The target is the NADP oxidoreductase of Liquorilactobacillus nagelii.

Target sequence: MKLGIIGAGKLGMVLGQLAQQAGYQVLIAGSGDPSRIELIVATLLPQAQSLTSAAVAQQADLVILALPLHRYRMLAAADFADKIVIDATNYWEPTDGPAADLLISGTSSSEMIQQQLKSSQVIKAFNHIGYHNLLDLAAPVGSSGRKSVALAGDQLAAKNQVATIINQMGFDPLDIGPLAAGKLLEPGSPAFGASVSRTKLQFLIQKYAVDSKTD

Starting nanobody, numbered sequentially along the chain: EVKLVESGGGLVQPGGSLRLSCAASGGIFAIYVMGWYRQTPGKQRDLVADIDYSGTTNYGDSVKGRFTISRDNTKNTVYLQMNSLKPEDTAVYYCARAFKFFGEELRRENQYWGQGTQVTVSS

Computed backbone of the complex, before any changes:
Amino acid sequence: MKLGIIGAGKLGMVLGQLAQQAGYQVLIAGSGDPSRIELIVATLLPQAQSLTSAAVAQQADLVILALPLHRYRMLAAADFADKIVIDATNYWEPTDGPAADLLISGTSSSEMIQQQLKSSQVIKAFNHIGYHNLLDLAAPVGSSGRKSVALAGDQLAAKNQVATIINQMGFDPLDIGPLAAGKLLEPGSPAFGASVSRTKLQFLIQKYAVDSKTD
Amino acid sequence: EVKLVESGGGLVQPGGSLRLSCAASGGIFAIYVMGWYRQTPGKQRDLVADIDYSGTTNYGDSVKGRFTISRDNTKNTVYLQMNSLKPEDTAVYYCARAFKFFGEELRRENQYWGQGTQVTVSS
Repeated sequence: MKLGIIGAGKLGMVLGQLAQQAGYQVLIAGSGDPSRIELIVATLLPQAQSLTSAAVAQQADLVILALPLHRYRMLAAADFADKIVIDATNYWEPTDGPAADLLISGTSSSEMIQQQLKSSQVIKAFNHIGYHNLLDLAAPVGSSGRKSVALAGDQLAAKNQVATIINQMGFDPLDIGPLAAGKLLEPGSPAFGASVSRTKLQFLIQKYAVDSKTD
Repeated sequence: EVKLVESGGGLVQPGGSLRLSCAASGGIFAIYVMGWYRQTPGKQRDLVADIDYSGTTNYGDSVKGRFTISRDNTKNTVYLQMNSLKPEDTAVYYCARAFKFFGEELRRENQYWGQGTQVTVSS
């Protein structure tokens, strides 16, 4: 299986490393010409191929978005047609600018990406654990204290495939419901930044949803 | 804050119909299980119907085929269409909101409730 990663920042590189360790073939793109990332990719992802974002989207079996959120507007829907797209992005004001210019009140960022990529199956995952902890805490199936990555999406078959990828990459998957539930994983939520077991993650998310502190 | 406001109750003759509405605010409506429960004096609240975020419905045995639950996520509203009403349907009807993970059982202790609306079916 070919995993495409769009975004060659720290999160994208870490996800690439975990994907290669899990036995996936990695295709990766940064901003602009693939040559800009050739050296770092050769160093950290020696078996990965650097491509343009369009080529990654077209050639990969499944795509992970690890770019700055505001850049989702530059994605061409045709490049992602019929693909499963993992949304690992987060809003970050210093990079993305004022929230009022980018975010829609009452709508999760993953739903905004789904609107942009109408023929794709967008699944939110890998957004809520910091890149350092993703690399350091990944553990084999059955490990005591294994950490959990939550996922949200509207298509059950796509969520099952993403859950398998989460599991292979070193984390216990937790399906929290529809894509709209991805709001519960956004910056400012108790789950955001949590590197905890599935049971603890489930508790944090349940309490937040019940207390109606979701934004 | 969470607020659930029921409407549409009233007095109706046996065989008649009523449509209950519940307008919800607080939280993200689309992620919750929405439901209708009913209670007669001295008894526990009984499930009438619920509907999850995927549109999957569940009905109490005594109302199957007569009642229909639906939701409109654009209006943050859940509905209960009640047809072929019987005197035993007389109760206070409560709107409820709960969160559950996919594949898990609904936990009643984590539900929010409305104030209720009276439905009376009498000849």

All structures and effects on binding described here are computed predictions, plausible but not measured.

In round 1, I28T+R97K ranks far lower than the starting design, which serves as the reference. The binder's Ile28, in CDR1, rests against target Lys183 and Thr214, while Arg97, in CDR3, hydrogen-bonds to target Ser212 and the Val210 backbone. The variant cannot be placed reliably, perhaps because threonine offers less nonpolar surface or lysine cannot reproduce arginine's bonding geometry.

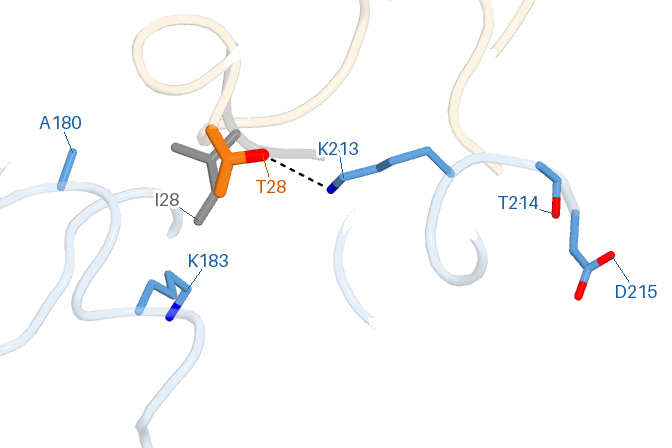
I28T near target Ala180, Lys183 and Thr214, with the old side chain gray, the new one orange and target residues blue. Here and below, any dashes link polar atoms that lie close in one sampled model; the text follows the consensus of the predictions, so the two can differ.

Round 2, G27Y+Y53F, is predicted to be strongly deleterious. Binder Gly27 only grazes target Ser212 and Thr214, and Tyr53, in CDR2, lies against target Gly177 and Pro178. No dependable binding mode emerges. A ring in place of glycine may strain CDR1, or the lost hydroxyl at 53 may matter.

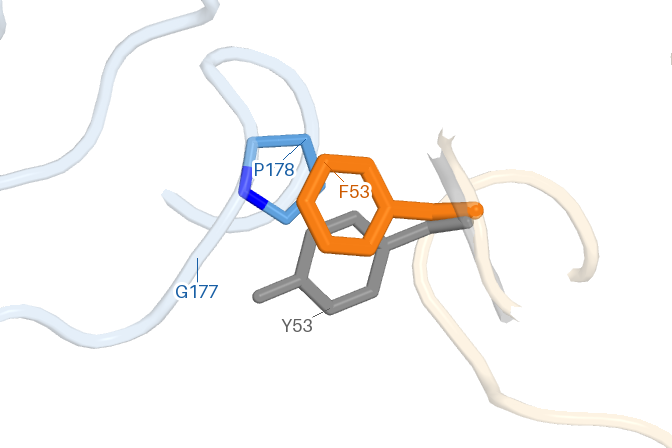
Y53F overlaid on the reference pose, beside target Gly177 and Pro178.

Predicted affinity decreases sharply with F99Q+E104Q in round 3. In CDR3, Phe99 sits among target Leu184, Ile205, Gln206 and Ala209, and Glu104 hydrogen-bonds to target Gln202. The new contacts are uncertain, but glutamine probably suits the largely nonpolar patch at 99 poorly, and at 104 it removes a charge.

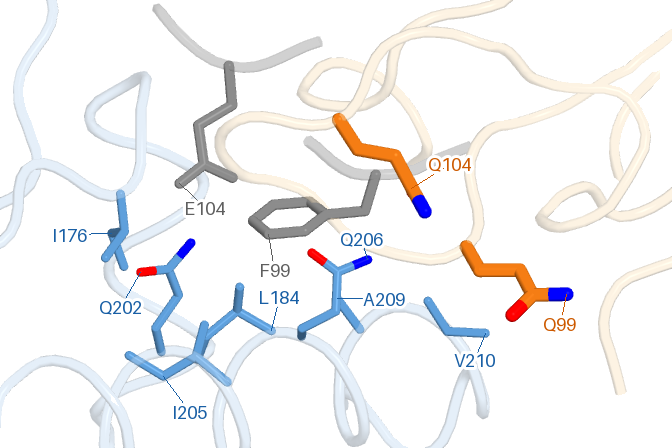
F99Q+E104Q superimposed on the reference pose, with target Leu184, Gln202, Ile205, Gln206 and Ala209.

I28F+Y112F, in round 4, ranks lower and leaves the binder's position in doubt. Binder Tyr112 touches target Val210 and hydrogen-bonds to its backbone, which a phenylalanine side chain cannot do. A ring at 28 may also fit less well than isoleucine beside target Lys183 and Thr214.

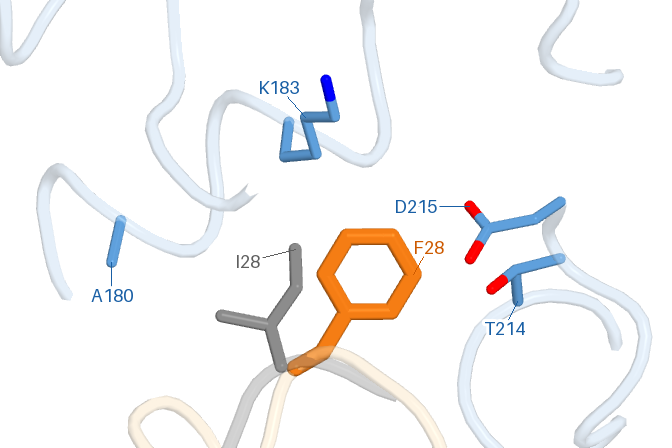
I28F with target Ala180, Lys183, Thr214 and Asp215.

Round 5 introduces S54R+K100R, and predicted affinity decreases greatly. Neither Ser54 nor Lys100 of the binder touches the target consistently, and the variant has no reliable placement, so the contacts do not explain the loss.

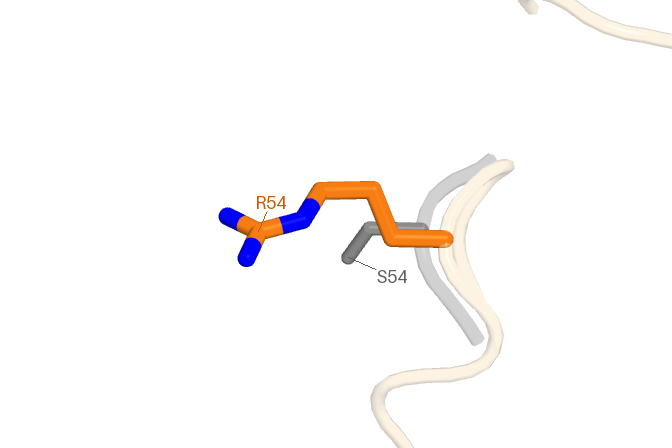
S54R laid onto the reference pose, with no target residue close enough to draw.

In round 6, Y53M+F99M ranks far below the reference. It removes the rings that meet target Gly177 and Pro178 and the patch around target Leu184 and Ile205, and the complex becomes poorly defined. Methionine is hydrophobic but flexible, which suggests that shape matters at one or both sites.

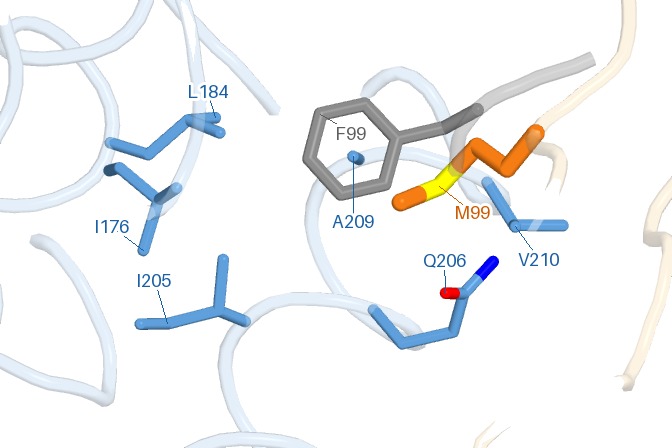
F99M overlaid on the reference pose, among target Leu184, Ile205, Gln206 and Ala209.

F102R+E104T is predicted to be highly deleterious in round 7. Binder Phe102 leans on target Leu156 and Asp175. Although arginine could in principle pair with that aspartate, no convincing complex results. The charge may be unwelcome near the leucine, or threonine may be too short to keep the bond from binder Glu104 to target Gln202.

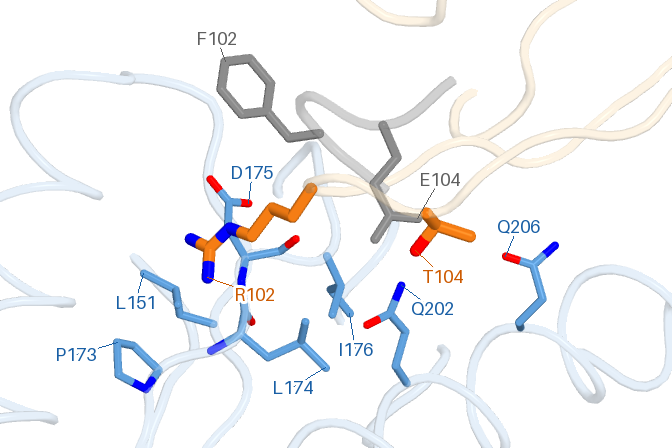
F102R+E104T set on the reference pose, with target Leu174, Asp175, Ile176 and Gln202.

Round 8, Y53D+R97Y, brings a large decrease in predicted affinity, with no trustworthy geometry. Aspartate puts a charge where a ring covered target Gly177 and Pro178, which is probably costly to bury. Tyrosine at 97 is unlikely to reproduce arginine's bonds to target Val210 and Ser212.

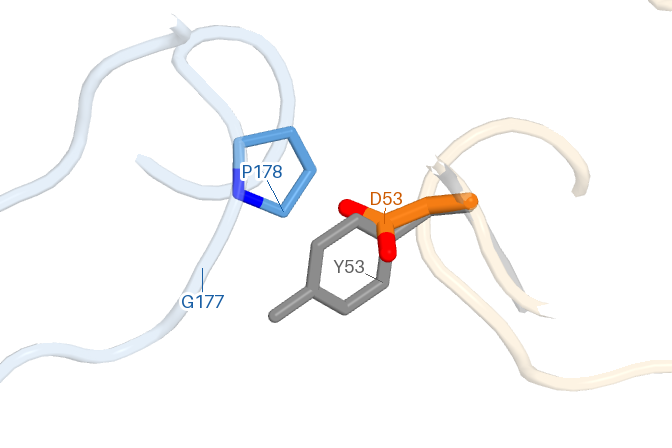
Y53D superimposed on the reference pose, next to target Gly177 and Pro178.

With R97H+F99L, round 9 ranks much lower. The binder's orientation is unresolved, but histidine may fall short of target Val210 and Ser212, and leucine may cover less of the surface around target Leu184 and Ile205 than phenylalanine does.

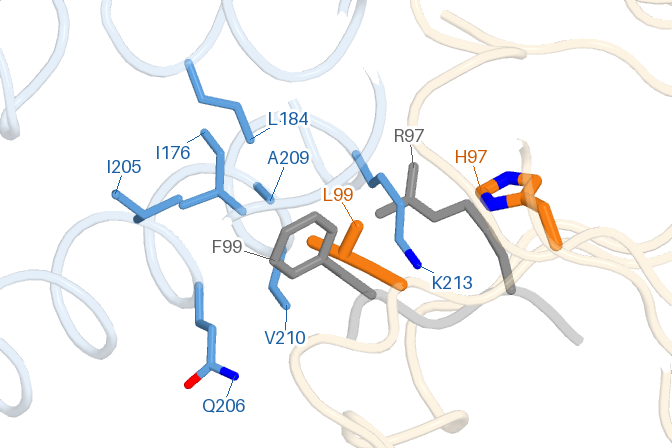
R97H+F99L with target Leu184, Ile205, Ala209 and Val210.

Round 10 tests I31E+Y53Q, which is predicted to be severely deleterious. Binder Ile31 nestles among target Pro178, Ala180, Ala181 and Leu184, and Tyr53 meets the same proline. Polar replacements plausibly mismatch this nonpolar stretch, although their contacts cannot be assigned.

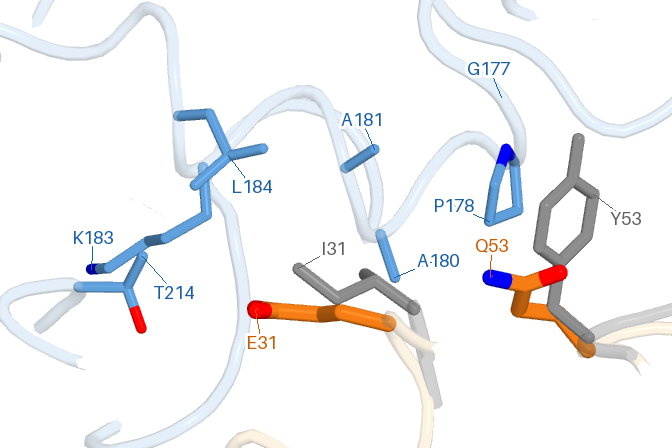
I31E+Y53Q laid onto the reference pose, near target Gly177, Pro178, Ala180, Ala181 and Leu184.

Predicted affinity decreases steeply for I28S+F102N in round 11. Small polar residues replace the hydrophobic ones that meet target Lys183 and Thr214 from position 28 and target Leu156 and Asp175 from 102. No clear binding mode remains, and lost packing at either site could be responsible.

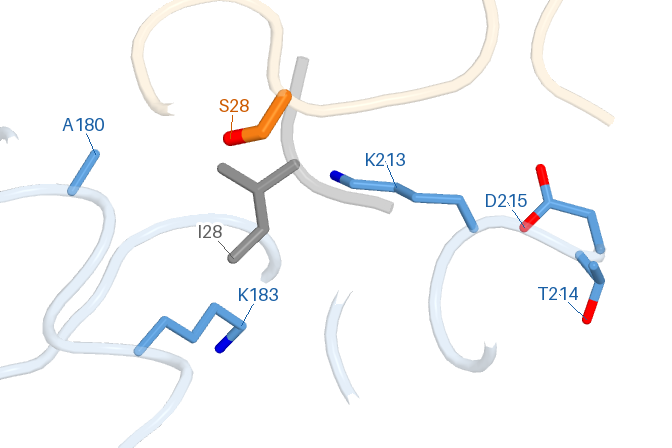
I28S beside target Ala180, Lys183 and Thr214.

In round 12, Y32F+F102V ranks far higher and becomes the reference. Binder Tyr32 hydrogen-bonds to the backbone of target Ala209, whereas Phe32 simply rests against that residue. Val102 keeps the contact with target Asp175 and gives up Leu156. Elsewhere, binder Asn110 gains packing and a hydrogen bond with target Gln206. A less polar ring at 32 or a compact hydrophobe at 102 may let the loops seat better, but neither mutation can be credited alone.

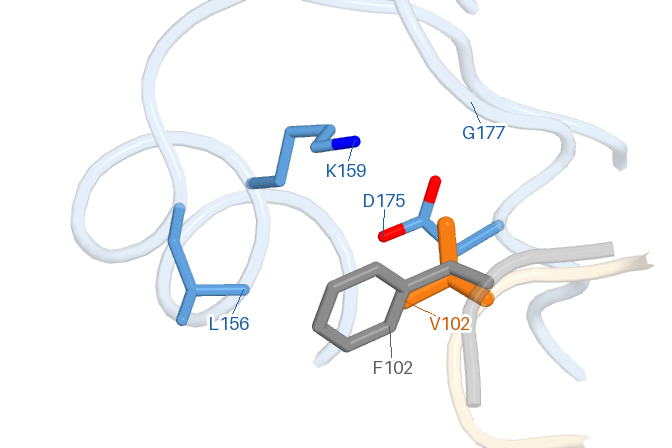
F102V with target Leu156, Lys159, Asp175 and Gly177.

Round 13 adds I28Q+Y53I and ranks far lower than this new reference. The variant cannot be positioned with confidence. Glutamine may weaken the nonpolar contact near target Lys183, and branched isoleucine may lack the flat face that tyrosine presents to target Gly177 and Pro178.

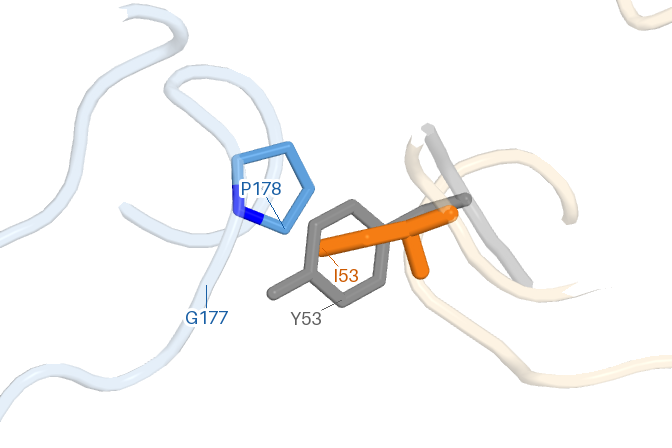
Y53I overlaid on the reference pose, by target Gly177 and Pro178.

I31F+F101Y, in round 14, is predicted to be strongly deleterious. In the reference, binder Ile31 touches target Ala180 and Ala181, and Phe101 lies among target Leu174, Ile176, Gln202, Ile205 and Gln206. The new arrangement is uncertain. A ring may be too bulky at 31, or a hydroxyl hard to accommodate at 101.

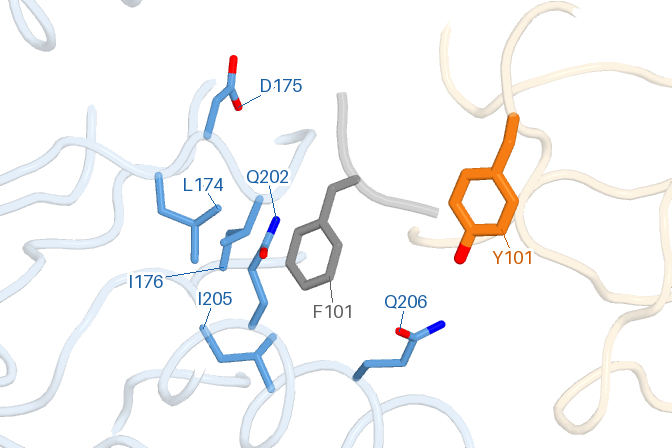
F101Y set on the reference pose, among target Leu174, Ile176, Gln202, Ile205 and Gln206.

With L106I+Q111L in round 15, predicted affinity increases, and both mutations join the reference. Neither CDR3 position has a persistent target contact before or after, and binder Asn110 loses its interactions with target Gln206. The contacts do not account for the gain, though an effect on loop conformation is possible.

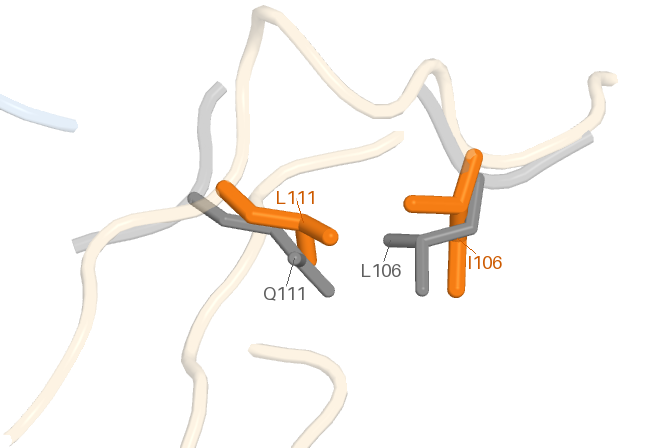
L106I+Q111L, with no target residue near enough to be shown.

Round 16, G27T+V102A, ranks lower. Binder Gly27 brushes target Ser212, Thr214 and Asp215, whereas Thr27 makes no consistent contact. Ala102 only skims target Asp175, against which valine rests. Although binder Ile31 regains contact with target Leu184, thinner packing at 102 or reduced backbone freedom at 27 may outweigh this.

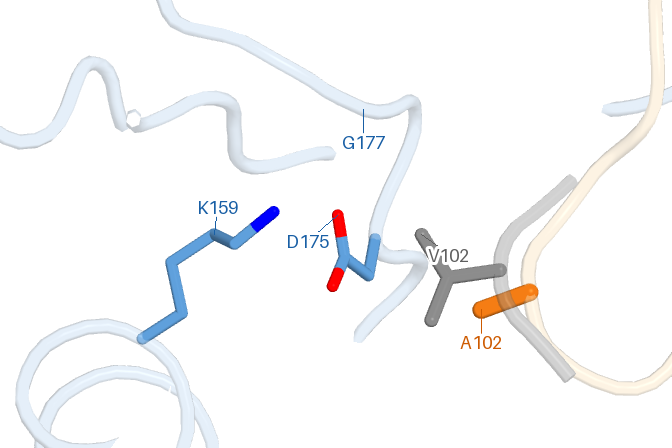
V102A near target Lys159, Asp175 and Gly177.

In round 17, F99Y+F101V causes a large decrease in predicted affinity. Both binder phenylalanines bear on target Ile205 and Gln206, and without them no reliable complex is predicted. Tyrosine may push a hydroxyl into nonpolar surroundings, while valine may leave a gap near target Leu174 and Ile176.

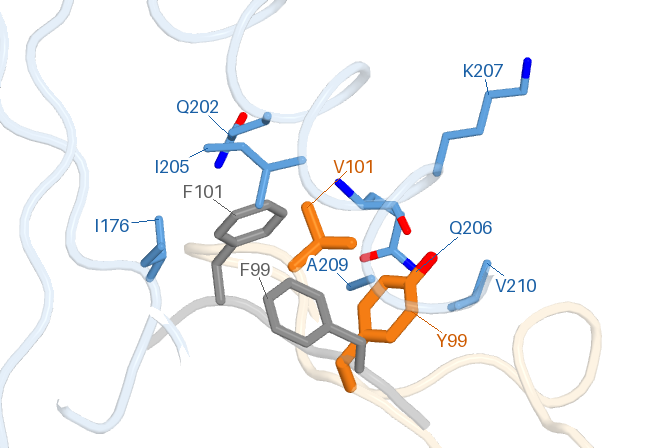
F99Y+F101V superimposed on the reference pose, with target Ile176, Gln202, Ile205, Gln206 and Ala209.

The best design overall is that of round 15, which carries Y32F+F102V+L106I+Q111L. It ranks far higher than the start, and its interface is predicted with moderate confidence.

Final sequence: EVKLVESGGGLVQPGGSLRLSCAASGGIFAIFVMGWYRQTPGKQRDLVADIDYSGTTNYGDSVKGRFTISRDNTKNTVYLQMNSLKPEDTAVYYCARAFKFVGEEIRRENLYWGQGTQVTVSS

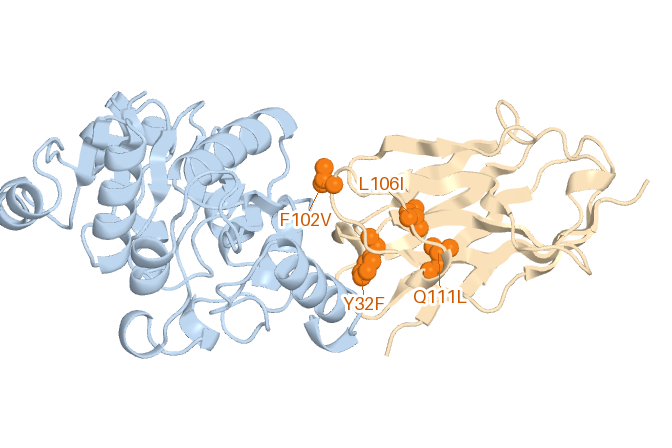
The whole final complex, with the target pale blue, the binder pale orange and the side chains that differ from the start as orange spheres.

Against this target, the predictions favor a mostly hydrophobic binding face with closely matched side-chain sizes. At its center, binder Phe99 and Phe101 cover the target helix bearing Gln202, Ile205, Gln206 and Ala209, along with nearby Leu174, Ile176 and Leu184. Binder Ile28 and Ile31 supply aliphatic contacts, the former with target Lys183 and the latter with Pro178, Ala180 and Ala181. Binder Tyr53 sets a ring against target Gly177 and Pro178, and Glu104 provides a hydrogen-bond partner for target Gln202.

The preferred binder also pairs Phe32, which meets target Val210 in the final complex, with a compact Val102 against target Asp175. It carries Ile106 and Leu111 away from direct contact. More hydrogen bonds do not necessarily mean a higher rank, since those made at the start by binder Tyr32, Arg97 and Tyr112 do not feature in the final interface. Even so, every variant that replaces Arg97 or Tyr112 ranks lower.

The predictions disfavor variants that put polar or charged residues at the binder's packing positions, alter the rings at 53, 99 or 101, enlarge Gly27, Ile28 or Ile31, or shrink residue 102 to alanine. Because all mutations are made in pairs, these preferences are firmer for the combinations than for any single residue.